The target was a bacterial multi-ubiquitin domain-containing protein, with the sequence: MSNEHAKNGNDFTPIIIDNKPYKAPKSPMTGSELRALAVPPIASDYELWLEMPGDDDDKIADNQAVELKPGMHFYSVLGQINPGASDGTL

The starting binder was a nanobody, numbered sequentially along its chain: QVQLQESGGGLVQAGGSLRLSCAVSGSFSRIEMSGWYRQAPGKQREFVASIFDDGDTSYRDSVKGRFTISRDNAKNTVYLQMNSLKPEDTAVYYCNADVKLSDDDGPEDLYWGQGTQVTVSS

Predicted starting complex, target first:
């Protein structure tokens, strides 16, 4: 039985989308590119969000370029008119 | 169903080494990705290293060349070899793993350990 040791680091950014890991091949990536990276791709009726520990999460527009950092957590949510609206805390 | 347990943390002098272990136990088919994160008091949790089931790895820039992530598939254990430790490496280290629960196209989930403290004294 052998212990496996890691190979050299590779040129990608590891990210998480909907609790699944992905190898992002470049940075920055747009919201559209991130949607297409997911398997299955995130459909247009879902919103794409970036989790921001300690802050309000960011909704990612299709054209928005996101500078990727290792370990970023994205998630999808079925579209709503006012997700997280500050005046709608009821 | 799936549990992750970190070990190997402790107090070490600057320039020293530690080896962290993350044992994955429970009912599952395979681990598709594992990683290490760390959080110092008053700071955000930050990525340290990851390893995918195909052996591809990635590292935070500040640890490249000093830390090595590895995996023993027979033991379902992920390691972080930390060399040339600096006081700024002081943090609670957490492992995570993306785990496939069955061989067919069943669900997979991301699991986290409870953390192990690493303290590097100057």

The site comprised target strand residues T13, P14, I16, K20 to K23 and H73, and loop residues F12, D18, N19, P70 and G71. Initially, the binder's CDR2 lay against target F12, P14 and P21 to K23, CDR1 met P21, CDR3 reached I16, K20 and P21, and the framework covered P70 and G71. All structures and changes in binding were computed, and none was verified experimentally.

Given F to L at position 52 and D to E at position 54, both in CDR2, the starting binder was predicted to bind worse. Binder F52 had rested against target F12, P14, P21, Y22 and K23, while binder D54 formed a salt bridge with that lysine. The mutant could not be placed reliably. Leucine may have covered this broad patch less well than a ring, although the longer acid could also have been responsible.

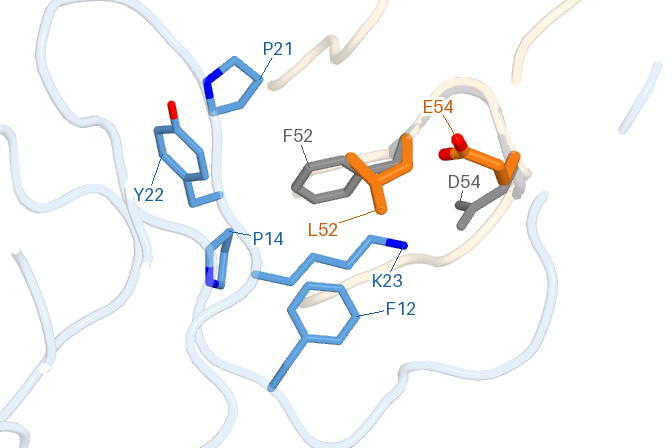
F to L at position 52 and D to E at position 54, overlaid on the earlier pose, with old side chains gray, new ones orange and target F12, P14 and P21 to K23 blue. Here and below, any dashes link polar atoms that lie close in one sampled model; the text goes by what most predictions agree on, which may be fewer bonds.

Under M to L at position 33 and E to Y at position 108, predicted binding was better. In CDR1, L33 kept methionine's contact with target P21 and added P14. In CDR3, E108 had met only target K20, whereas Y108 lay along N19, K20 and P21, as suits a broad ring. The pose shifted, and neither mutation could be credited alone. Both were carried forward.

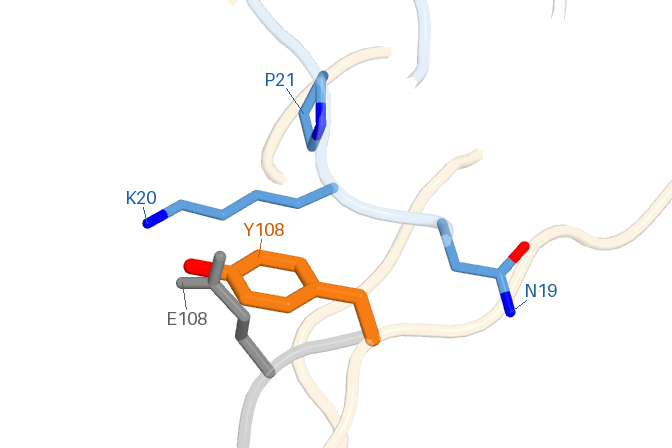
E to Y at position 108, beside target N19, K20 and P21.

In terms of predicted binding, the mutant with S to L at position 50 and F to Y at position 52 was severely impaired relative to the best design so far. Binder S50, in CDR2, had only grazed target P14, which binder F52 also contacted. No dependable pose emerged, but the added bulk or the new hydroxyl may have disturbed this largely nonpolar patch.

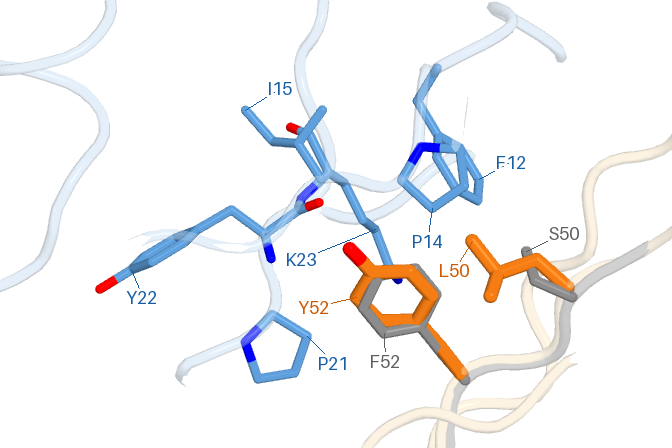
S to L at position 50 and F to Y at position 52, overlaid on the earlier pose near target F12, P14 and P21 to K23.

Changing L to M at position 110 left predicted affinity about the same. This CDR3 leucine had leaned on target I16, whereas methionine, in a shifted pose, only brushed target H73. A flexible nonpolar chain thus seemed tolerable but offered no advantage, and leucine was retained.

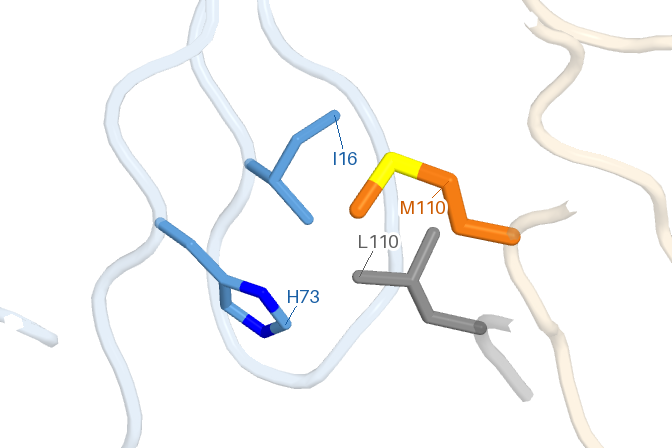
L to M at position 110, with target I16 and H73.

For the mutant with D to A at position 98, computed affinity improved. Both side chains at this CDR3 position contacted target P21, and binder S58 lost a hydrogen bond to the backbone of target F12. The gain therefore plausibly came from removing a charge that was costly to bury against proline. Alanine was carried forward.

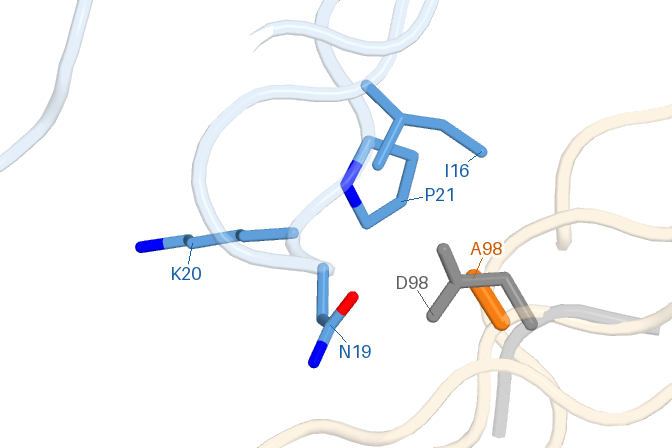
D to A at position 98, near target I16 and N19 to P21.

Modelled with the target, the mutant with F to Y at position 52 and Y to N at position 108 appeared a far weaker binder than the best design so far. Its placement was uncertain. One mutation added a hydroxyl to the ring lying among target F12, P14 and Y22, and the other removed the ring along target N19 to P21. Either could have been costly.

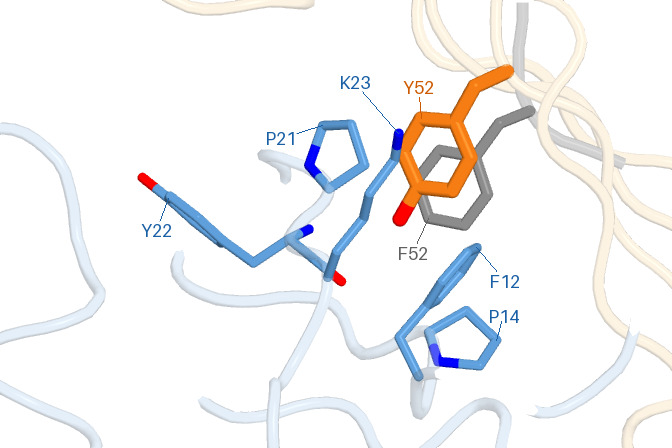
F to Y at position 52, among target F12, P14 and P21 to K23.

With F to H at position 52 and D to S at position 56, the binder was expected to bind much worse. In CDR2, D56 had formed salt bridges with target K7 and K23 and touched F12. The new contacts could not be established, but serine lacked the charge to pair with lysine, and histidine offered the target's prolines a smaller, more polar ring.

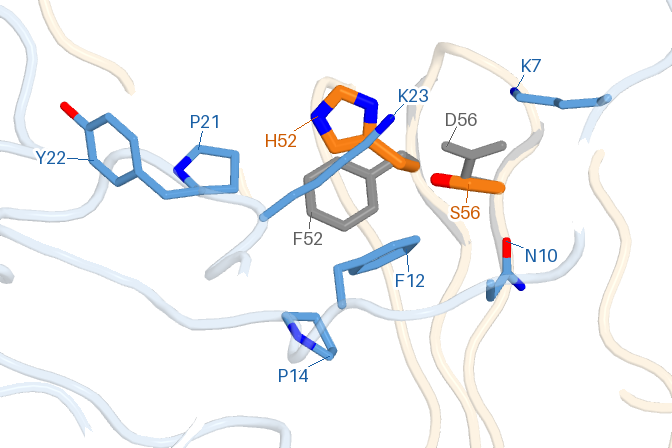
F to H at position 52 and D to S at position 56, overlaid on the earlier pose near target K7, F12, P14 and K23.

Under F to W at position 52 and T to Y at position 57, modelled binding was far worse. Tryptophan kept phenylalanine's partners except target P14, which binder S58 also lost. Binder T57 had skimmed target F12, whereas Y57 met target G9, and binder Y59 gained a backbone hydrogen bond to target N10. These peripheral gains apparently could not offset poorer coverage of P14.

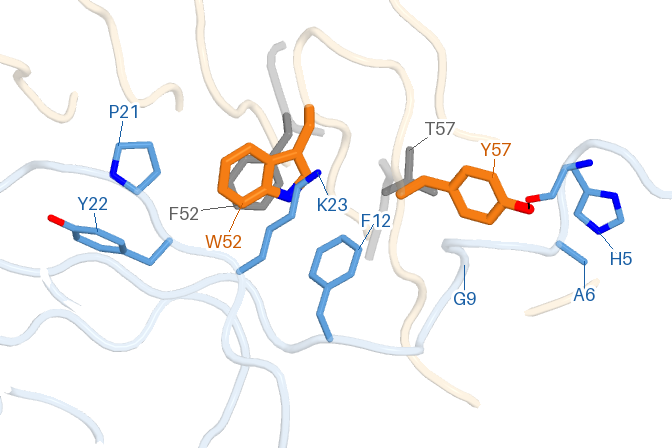
F to W at position 52 and T to Y at position 57, with target G9, F12 and P21 to K23.

Changing S to D at position 58, in CDR2, brought a large predicted loss of affinity. Serine had sat against target P14, and the mutant had no trustworthy pose. A carboxylate was probably ill suited to a proline surface that offered no compensating charge.

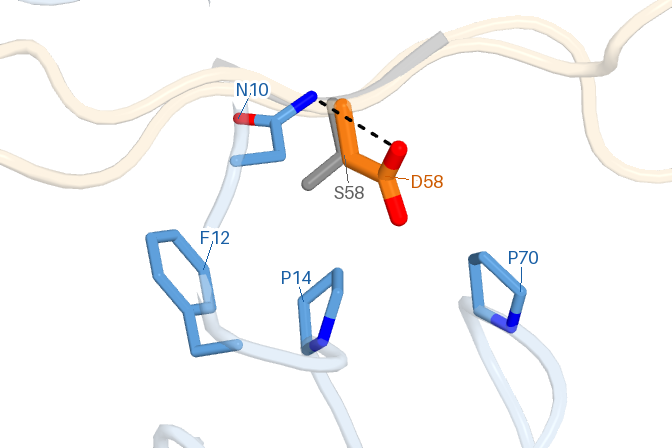
S to D at position 58, near target N10, F12, P14 and P70.

For the mutant with A to D at position 98 and Y to N at position 108, computed affinity declined sharply. Binder A98 had pressed against target P21, and binder Y108 against target N19 to P21, but their replacements made only glancing contacts. This agreed with the earlier preference for alanine, although the share due to asparagine was unresolved.

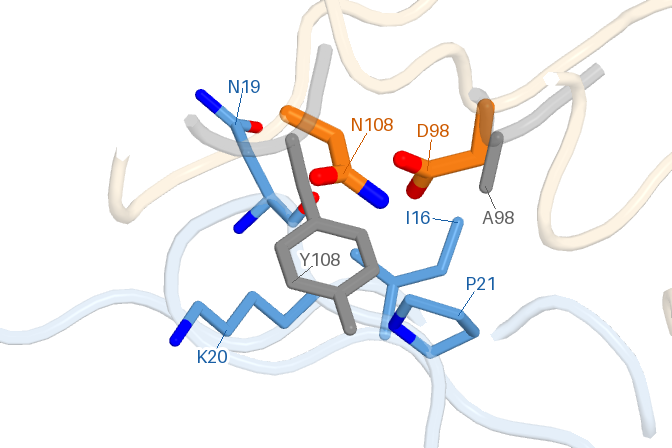
A to D at position 98 and Y to N at position 108, with target I16 and N19 to P21.

In the modelled complex, S to L at position 50 alone seemed to give a much weaker binder. Serine had scarcely reached target P14, and the mutant could not be positioned with confidence. A residue with little contact may still need to be small, perhaps to leave its neighbours room.

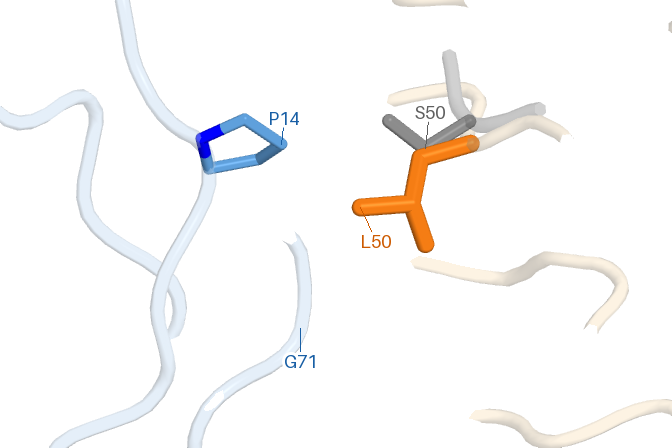
S to L at position 50, near target P14 and G71.

Given S to F at position 58 and D to A at position 109, the binder was predicted to bind better. Where serine had met only target P14, phenylalanine spanned F12, P14 and P70, a nonpolar surface suited to an aromatic ring. Position 109, in CDR3, grazed target N19 before and after. Binder L33 also gained target I16, and binder Y108 a backbone hydrogen bond to target N19. The two contributions were not separated, and both mutations entered the best design so far.

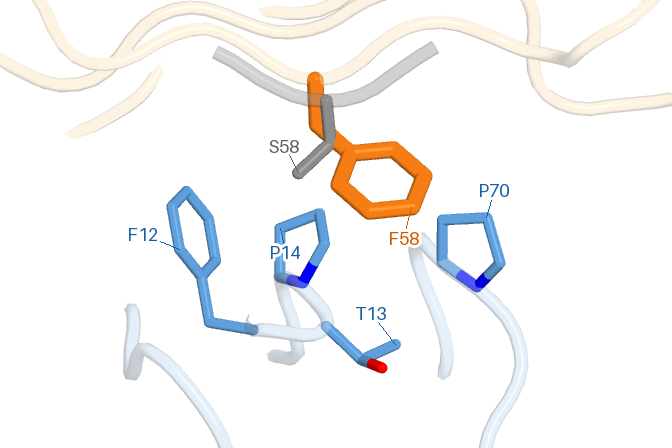
S to F at position 58, with target F12, T13, P14 and P70.

Under F to A at position 58 and L to P at position 110, predicted binding was much worse. Alanine kept target P14 but lost F12 and P70, while proline gave up target I16 and H73 for a faint touch on N19. Binder L33 also lost target I16, although binder Y108 gained target P21. Reduced nonpolar coverage was a likely cause, and proline may also have constrained CDR3.

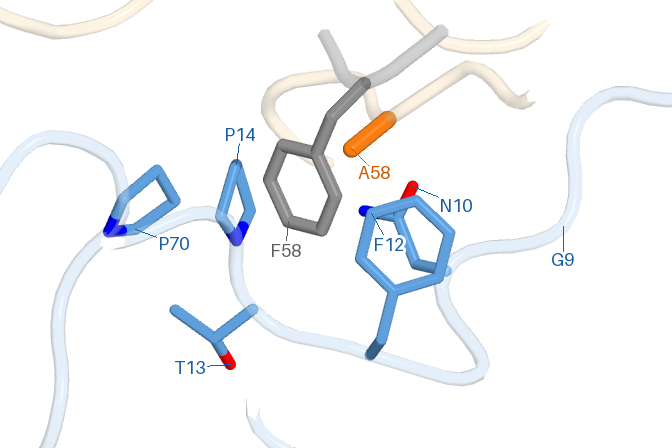
F to A at position 58, beside target F12, P14 and P70.

Changing Y to M at position 108 produced a large loss of predicted affinity. Methionine preserved the contacts with target N19 and K20 and the backbone hydrogen bond to N19, but binder L110 lost target H73. The contacts explained the loss only partly; the rigid ring may have helped to hold CDR3 in place.

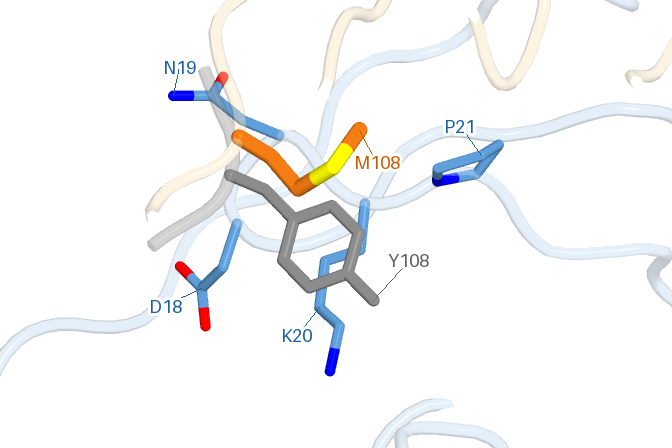
Y to M at position 108, alongside target D18 to P21.

For the mutant with A to T at position 109, computed affinity fell steeply. Both residues lay just within reach of target N19. Binder Y108 gained target P21, while binder L110 again lost target H73. The branched side chain may have altered the loop's shape, but the contacts did not account for so large an effect.

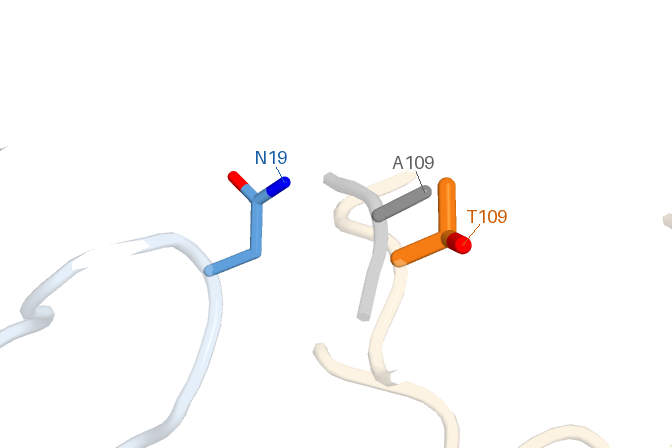
A to T at position 109, near target N19.

Modelled with the target, the mutant with F to G at position 52 and F to L at position 58 appeared to bind far more weakly. The two rings had shared target F12 and P14, and between them reached P21 to K23 and P70. No reliable pose was found, consistent with the removal of much of CDR2's nonpolar surface.

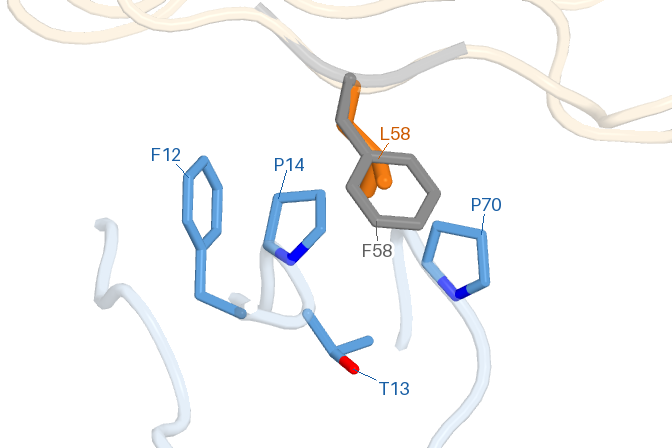
F to L at position 58, overlaid on the earlier pose beside target F12, T13, P14 and P70.

With S to N at position 50 and F to I at position 58, the binder was expected to bind much worse. Asparagine made fuller contact with target P14 than serine had, while isoleucine kept target F12 and P14 but missed P70. Binder L33 and L110 both lost target I16, and the latter also lost target H73, suggesting that changes in CDR2 had unsettled the other loops.

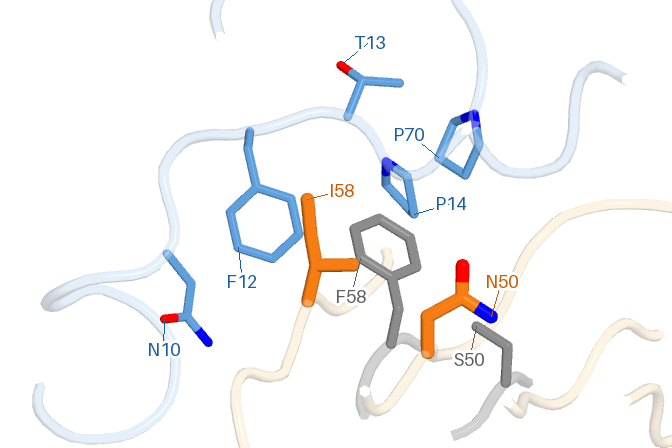
S to N at position 50 and F to I at position 58, with target F12, P14 and P70.

Under D to F at position 54 and L to V at position 110, predicted binding was far worse. Phenylalanine forfeited the salt bridge to target K23 and found no stable partner. In a shifted pose, the shorter valine kept target I16 but exchanged H73 for N19, and binder L33 lost target I16. Either the missing charge or the altered packing could have been responsible.

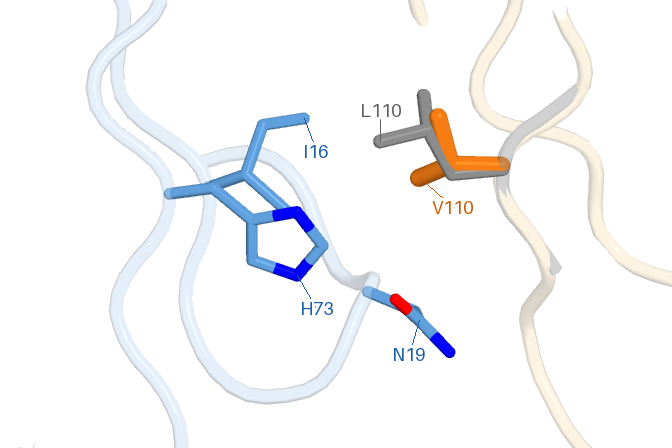
L to V at position 110, with the old binder overlaid on the new pose near target I16, N19 and H73.

The best design overall combined M to L at position 33, S to F at position 58, D to A at position 98, E to Y at position 108 and D to A at position 109. It had a confidently modelled interface and was predicted to bind far better than the starting binder. Its sequence was: QVQLQESGGGLVQAGGSLRLSCAVSGSFSRIELSGWYRQAPGKQREFVASIFDDGDTFYRDSVKGRFTISRDNAKNTVYLQMNSLKPEDTAVYYCNAAVKLSDDDGPYALYWGQGTQVTVSS

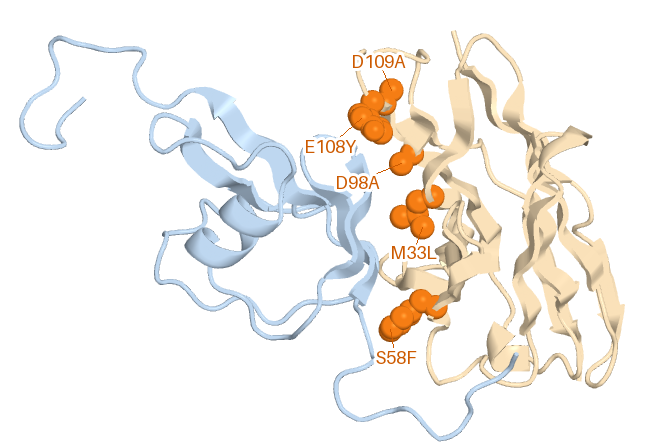
The final complex, with the target pale blue, the binder pale orange and side chains differing from the start as orange spheres.

Taken together, the predictions favored nonpolar coverage of the target's prolines and their neighbours. In CDR2, this meant F52 over target F12, P14 and P21 to K23, and F58 extending to target P70, with a small residue at position 50 and the acids D54 and D56 beside target K23. Elsewhere they favored binder L33 and an uncharged A98 against target P21, an aromatic Y108 along target N19 and K20, alanine at position 109, and leucine or methionine at position 110 near target I16 and H73. Single mutations argued against aspartate at positions 58 and 98, leucine at 50, methionine at 108 and threonine at 109. Every replacement of binder F52, F58, D54 or D56 was also predicted to weaken binding, although each was tested only alongside another mutation.